# Pairing with a strand edge on a MaoC-like dehydratase domain

An exposed β-strand offers backbone hydrogen bonds that water already satisfies. A binder has to replace that water while fitting its side chains to the surrounding surface, which here mixes aromatic rings with charges of both signs. The target is the N-terminal domain of a MaoC-like dehydratase domain-containing protein from Pseudomonadota, and the binder is a 76-residue miniprotein. All structures here are models, so every effect on binding is a prediction and not a measurement.

Target: MAQDHVRIAEDAKGKRATYDEIEVGQTLGSMEWMVTEDMINQQCEMDMDYHLWFSVDSPWGRRIAPPQISYRPPRWLFSRAYNVRGLFYKWELENVRPIMPGVTLKVTGSIADKYVKNDREFVVYQAEAVDPEGNVIFRTRRTHVLDFVERTAPRAGKGIDSGIKPEKI

Starting binder: SPPLFYFRLVKRPNSDPPPFKFLYYIDRDGRVYFLQFNDLMDKEEKKELLKSFIRRAEEEGFDKEAIEKALKLVMS

Here is the predicted structure of the unmutated complex.
Amino acid sequence: MAQDHVRIAEDAKGKRATYDEIEVGQTLGSMEWMVTEDMINQQCEMDMDYHLWFSVDSPWGRRIAPPQISYRPPRWLFSRAYNVRGLFYKWELENVRPIMPGVTLKVTGSIADKYVKNDREFVVYQAEAVDPEGNVIFRTRRTHVLDFVERTAPRAGKGIDSGIKPEKI
Amino acid sequence: SPPLFYFRLVKRPNSDPPPFKFLYYIDRDGRVYFLQFNDLMDKEEKKELLKSFIRRAEEEGFDKEAIEKALKLVMS
Repeated sequence: MAQDHVRIAEDAKGKRATYDEIEVGQTLGSMEWMVTEDMINQQCEMDMDYHLWFSVDSPWGRRIAPPQISYRPPRWLFSRAYNVRGLFYKWELENVRPIMPGVTLKVTGSIADKYVKNDREFVVYQAEAVDPEGNVIFRTRRTHVLDFVERTAPRAGKGIDSGIKPEKI
Repeated sequence: SPPLFYFRLVKRPNSDPPPFKFLYYIDRDGRVYFLQFNDLMDKEEKKELLKSFIRRAEEEGFDKEAIEKALKLVMS
């Protein structure tokens, strides 16, 4: 099944994964992900990133998604595998092709690295998204601080439509 | 041909924690190069990330004035 069960954080029954438990090279499995026009509208509004290519039309014959929308699948794949309450550190993204609304992508992820710096524990996860024809759409690397153990306050903002809603994925 | 899309700086308002800034550009082929980082990142690492990102943008032929304007906003 595309939602494979490689490593599932819930199998640890709520226990946080530690730095030592994270295995570099560990596959995070794959997921299918499709951006809708409503998701694009919400992302643009939330970020106040208004460009005609995201709202009207583009050189590719229709509107395209703002690139920052693609944080969602890699983060979900990571969270599915490891129950960590890290803090976002950095994100490096390359879109090889525009993200088109209505096109289902297959996003595959893995743990790319982990390291300690200045007494903080870091994990790097990466992902690649391909369209139904196998064309690469984006490649991404995201880094989180794992040993930030302070419990963050509940998020004050409204939830957004991530496109990852668990409707029997 | 000139790039199809200019250098972008985006500030996300009304977030908790404070607004994150991110920076990207889209080249003439529609490729996106995107960077975001936490303010907890040490100064030297920030400088290296920004230097590399800017160098790539200059190699793609983006307007130097637009790049400088975006850098001011990111570093402010």

The binder's second strand and the adjoining loop run along target residues 88 to 95, with Val32, Phe34, Gln36 and Asn38 making backbone hydrogen bonds. On one flank, binder arginines meet the target's Asp47 and Asp49. On the other, binder carboxylates meet its Lys90 and Lys117.

Substitutions always refer to the binder. Each variant is built on and compared with the working design, the best so far, which is initially the starting sequence.

## The paired strand and its neighboring loops

Tyr33Asn with Gln36Leu is computed to be strongly unfavorable. In the working design, Tyr33 lies against the target's Glu94, while Gln36 touches its Phe88 and Trp91. The variant has no reliable placement on the target. Losing either the broad ring or the polar amide could be responsible.

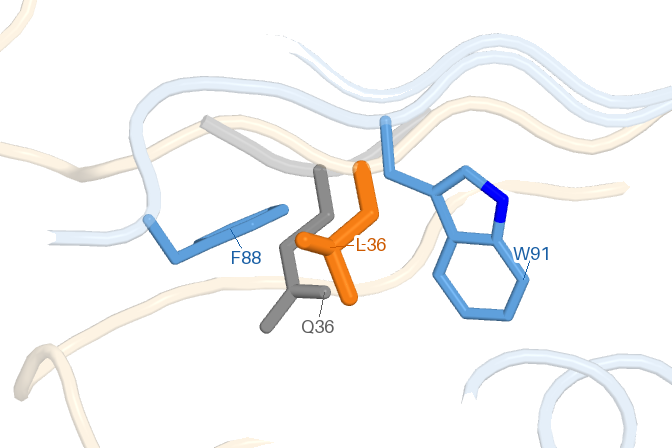
Gln36Leu beside target Phe88 and Trp91, with the old side chain in gray, the new one in orange and target residues in blue. Each close-up shows one of several predicted models, with close polar atoms joined by dashes; the description keeps to bonds found in a majority of the models.

Combining Arg8Met, Val32Leu and Phe34Thr is expected to reduce affinity sharply, and the binding geometry becomes uncertain. Methionine cannot keep Arg8's salt bridge to target Asp49. Leucine adds bulk where Val32 meets target Pro67 and Asn95, and threonine offers much less surface than Phe34 to the target's Pro67, Gln68, Trp91 and Leu93.

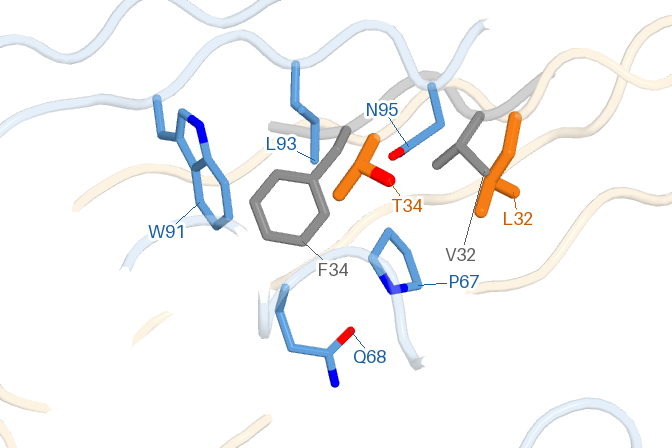
Phe34Thr and Val32Leu with target Pro67, Gln68, Trp91, Leu93 and Asn95.

Leu4Asn plus Phe34Leu leaves predicted affinity essentially unchanged. Position 4 lets go of target Trp53. Leu34 slips away from target Pro67 but keeps Gln68, Trp91, Leu93 and the backbone bond, and binder Phe20 now reaches target Phe88. An aliphatic side chain appears able to stand in for the ring at 34.

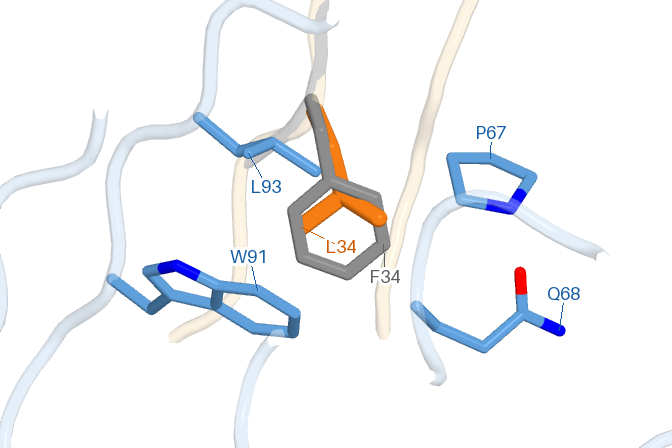
Phe34Leu among target Pro67, Gln68, Trp91 and Leu93.

Arg12Lys, Pro13Lys and Phe34Leu together are also computed to be neutral. Arg12's contact with target Met46 and salt bridge to Asp47 disappear, as does Pro13's faint touch on Met46. Leu34 and Phe20 behave as in the previous variant. The loop contacts may matter little, or their loss may be offset.

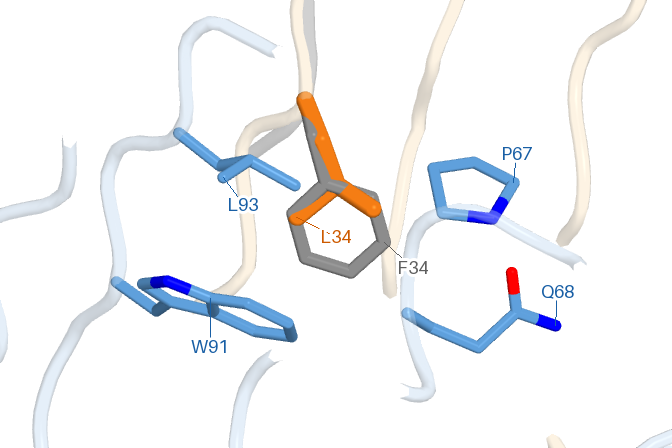
Phe34Leu with target residues Pro67, Gln68, Trp91 and Leu93.

A large drop in affinity is expected from Val32Leu, Phe34Trp and Asp42Thr, which yield no dependable model of the complex. Two adjacent side chains on the same face of the strand grow, possibly crowding the area around target Pro67. Threonine also removes the charge that pairs Asp42 with target Lys117.

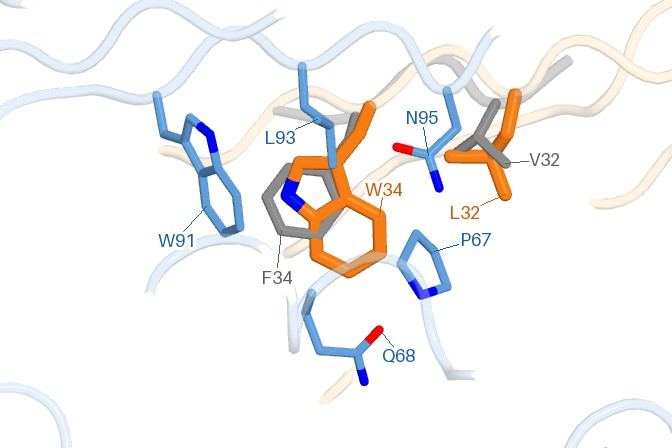
Phe34Trp and Val32Leu near target Pro67, Gln68, Trp91, Leu93 and Asn95.

The set Gly30Leu, Met41Leu and Asp42Tyr is computed to be highly unfavorable. Gly30 originally skims the target's Trp60, Asn95 and Pro98, Met41 rests on its Tyr89 and Lys90, and Asp42 pairs with its Lys117. The variant's position is unresolved, so lost charge and lost glycine flexibility are only candidate explanations.

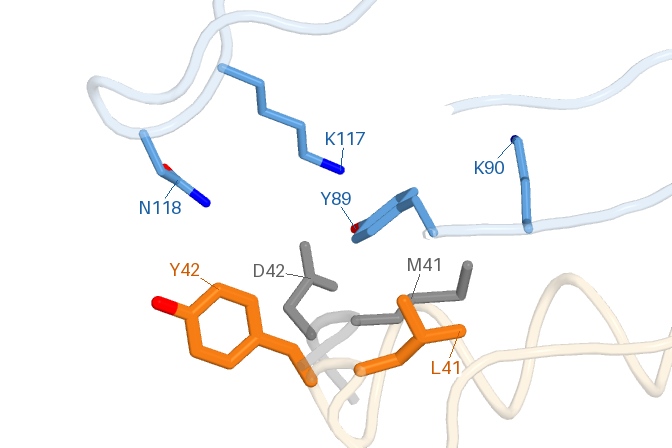
Asp42Tyr and Met41Leu, with the variant overlaid on the working design's pose, near target Tyr89, Lys90, Lys117 and Asn118.

Phe22Leu, Gly30Ser and Phe34Glu are likewise expected to reduce affinity greatly, with no clear docking arrangement. The ring that covered target Asp47 and Gln68 is gone, and so is the glycine. Glutamate at 34 would bring a charge against target Trp91 and Leu93, where shedding its water is probably costly.

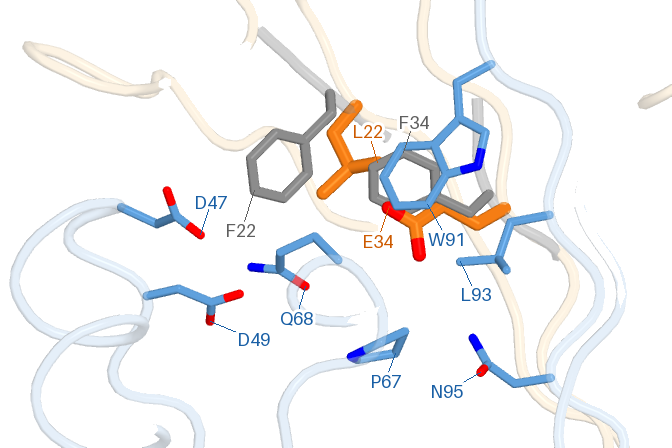
Phe34Glu and Phe22Leu with target Asp47, Asp49, Pro67, Gln68, Trp91, Leu93 and Asn95.

Arg12Lys with Gln36His is computed to be unfavorable. Lys12 loses target Met46 but this time keeps the salt bridge to Asp47. His36 retains the glutamine's partners, and binder Phe20 gains target Phe88, so the contacts do not explain the decline. Because Arg12Lys also appears in a neutral variant, the histidine is the likelier cause.

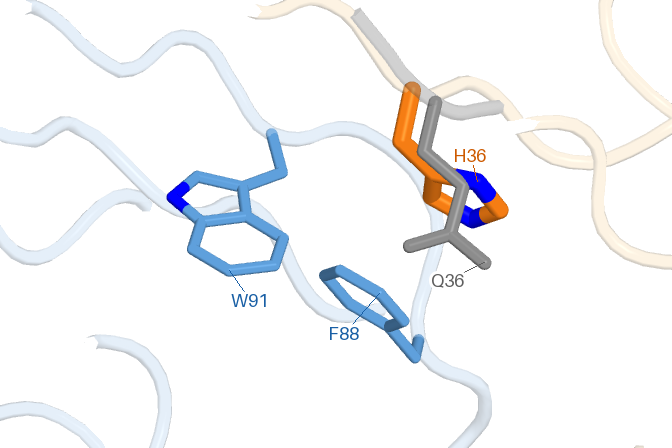
Gln36His next to target Phe88 and Trp91.

Predicted affinity falls steeply with Val32Tyr and Phe37Ile, and the binder finds no convincing position. Tyrosine may be too large for the valine's place against target Pro67 and Asn95. Isoleucine, meanwhile, lacks the flat face that Phe37 presents to target Lys90.

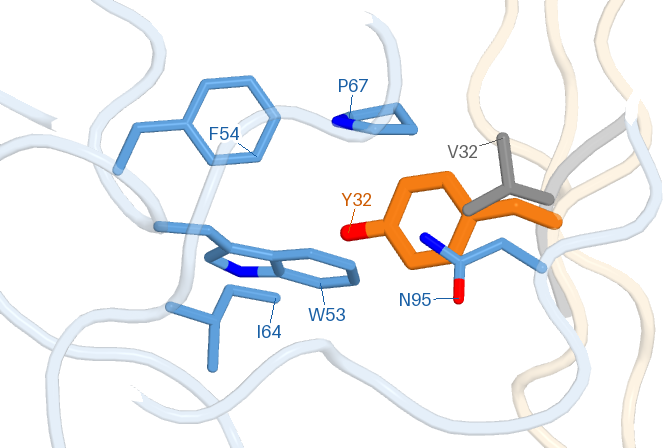
Val32Tyr with target Trp53, Phe54, Ile64, Pro67 and Asn95.

The pair Phe34Leu and Glu45Asp is expected to reduce affinity. Leu34 keeps all of the phenylalanine's partners. The shorter Asp45 still hydrogen-bonds to target Tyr89 and pairs with Lys117, but loses the packing on Tyr89 and the salt bridge to Lys90. Elsewhere, binder Arg31 gains a salt bridge to target Glu94 and binder Leu4 leaves target Trp53. Given the earlier tolerance of Leu34, aspartate's shorter reach is a reasonable suspect.

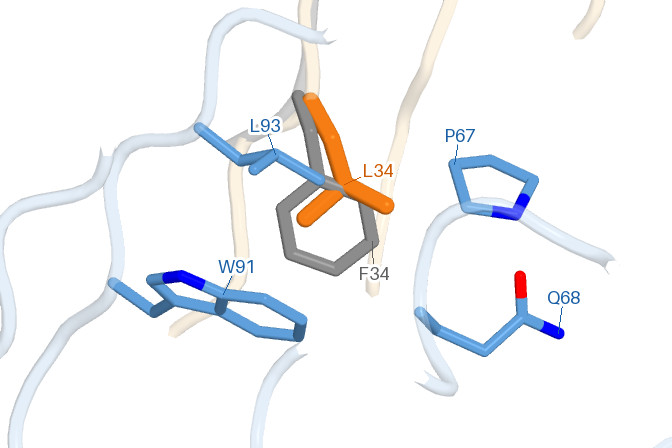
Phe34Leu against target Pro67, Gln68, Trp91 and Leu93.

Val32Ala, Phe34Leu and Gln36Glu together are computed to be favorable. All three positions keep their target partners and backbone bonds, while binder Ile26 gains the target's Phe54 and Pro67. Smaller side chains at 32 and 34 may let the neighboring strand settle closer, though no single substitution can take the credit. This variant becomes the working design, with all three carried forward.

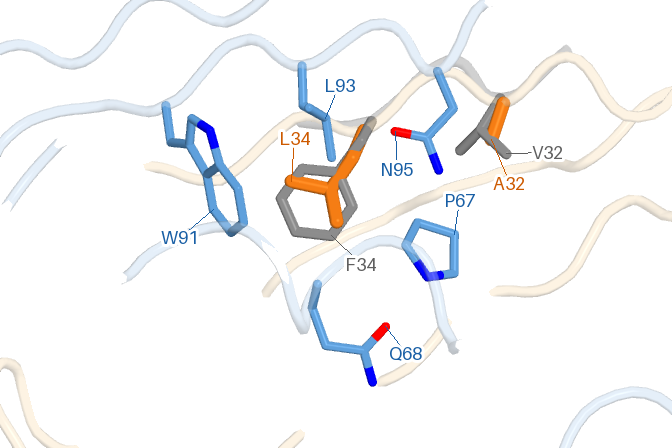
Phe34Leu and Val32Ala with target Pro67, Gln68, Trp91, Leu93 and Asn95.

On this new background, Arg28Met, Ala32Leu and Glu36Ala are expected to reduce affinity substantially. Position 28 loses its light contact with target Trp60, while Ala36 keeps the glutamate's partners. Leu32 holds its backbone bond to target Asn95 but no longer packs against that residue. Binder Ile26 loses target Phe54 and Pro67, although binder Leu40 picks up target Tyr89. The retreat of Ile26 fits the idea that bulk at 32 holds the surfaces apart.

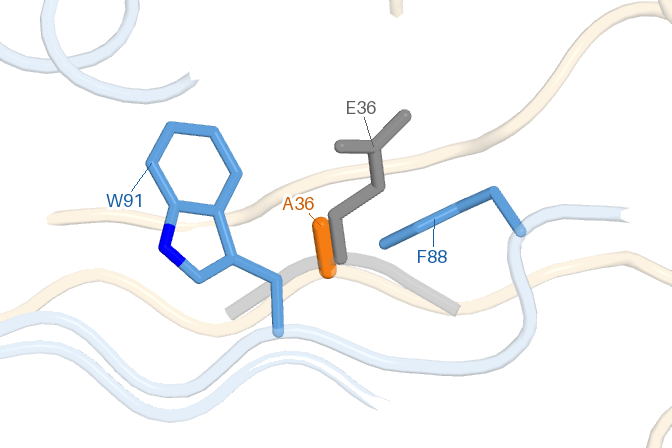
Glu36Ala beside target Phe88 and Trp91.

## The rim and the lysine patch

Pro17Ile with Arg31Ile is computed to be unfavorable. Ile17 only brushes target Arg151, where the proline had no lasting contact. Ile31 still rests on target Val96 but cannot form the salt bridge that Arg31 makes with target Glu94 in the working design. That loss may contribute, as may a less rigid loop without the proline.

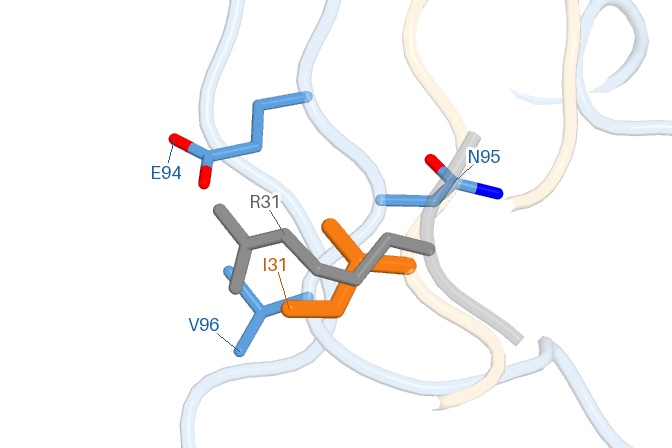
Arg31Ile near target Glu94, Asn95 and Val96.

Affinity is also expected to decline with Val10Leu, Arg28Ile and Met41Leu. Position 10 comes off target Asp47, and position 28 trades its graze of target Trp60 for packing on Pro59. Leu41 keeps target Tyr89 but loses Lys90, perhaps because a branched chain cannot stretch across both as methionine does.

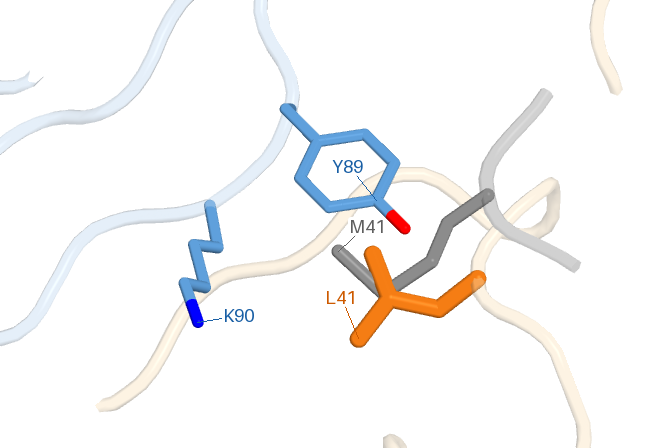
Met41Leu with target Tyr89 and Lys90.

Met41Phe plus Glu45His is computed to be very unfavorable. Both new side chains contact target Tyr89, and His45 preserves the hydrogen bond to it. However, Phe41 misses target Lys90, and the salt bridges from position 45 to Lys90 and Lys117 vanish. Satisfying the tyrosine seems insufficient when the lysines lose their partner.

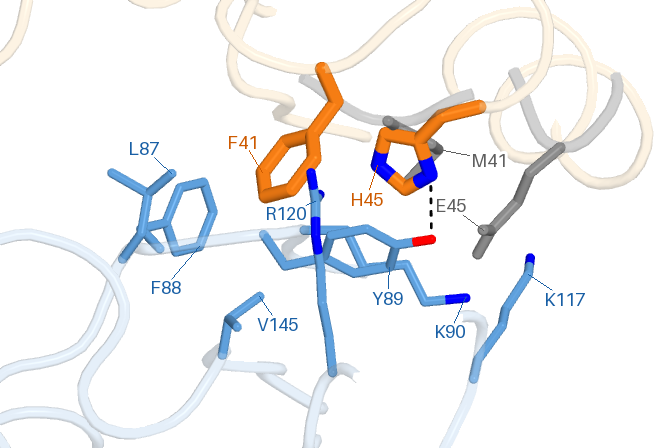
Glu45His and Met41Phe among target Leu87, Phe88, Tyr89, Lys90, Lys117, Arg120 and Val145.

## The flank around target Asp49 and His51

Tyr6Phe with Asp27Ser is expected to enhance affinity. Without its hydroxyl, position 6 no longer rests steadily on target His51. Ser27 lightly touches target Trp53 as well as the Trp60 that the aspartate grazed, and binder Tyr24 gains packing on target Asp49. Removing a negative charge near aromatic rings could help, but these small changes do not clearly explain the gain. Both substitutions enter the working design.

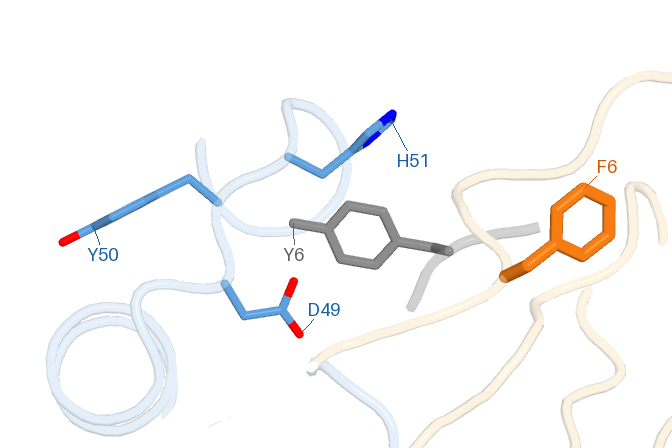
Tyr6Phe near target Asp49, Tyr50 and His51.

## The whole interface

That last variant is the best overall. It carries Tyr6Phe, Asp27Ser, Val32Ala, Phe34Leu and Gln36Glu, has a confidently modeled interface, and is computed to be far more favorable than the start.

Final binder: SPPLFFFRLVKRPNSDPPPFKFLYYISRDGRAYLLEFNDLMDKEEKKELLKSFIRRAEEEGFDKEAIEKALKLVMS

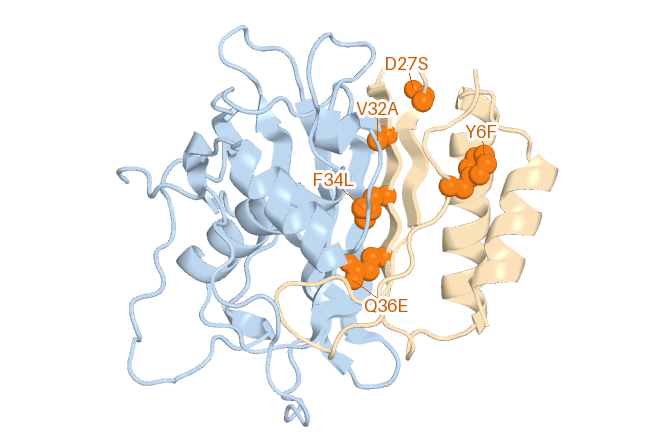
The final complex, with the target in pale blue, the binder in pale orange and side chains that differ from the start as orange spheres.

Since substitutions always came in groups, preferences at single positions remain inferences. The predictions favor a strand pairing in which binder residues 32, 34, 36 and 38 hydrogen-bond to the backbone of target Asn95, Leu93, Trp91 and Tyr89. They favor a small side chain at 32, leucine or phenylalanine at 34, and glutamate or glutamine at 36. Every variant with leucine or tyrosine at 32, or with threonine, glutamate or tryptophan at 34, is expected to bind much more weakly.

Around this core, the favored designs keep the binder's aromatic Phe22, Tyr24, Tyr33 and Phe37, with Ile26 against the target's Trp53, Phe54 and Pro67. Arginines at 8 and 12 complement the target's acidic flank, although 12 appears more forgiving. At the target's Tyr89, Lys90 and Lys117, the models prefer a flexible methionine at 41, an aspartate at 42 and the full reach of glutamate at 45. The changes they argue against most are crowding target Pro67, putting polar groups on its hydrophobic patch at Trp91 and Leu93, and withdrawing negative charge from its lysines.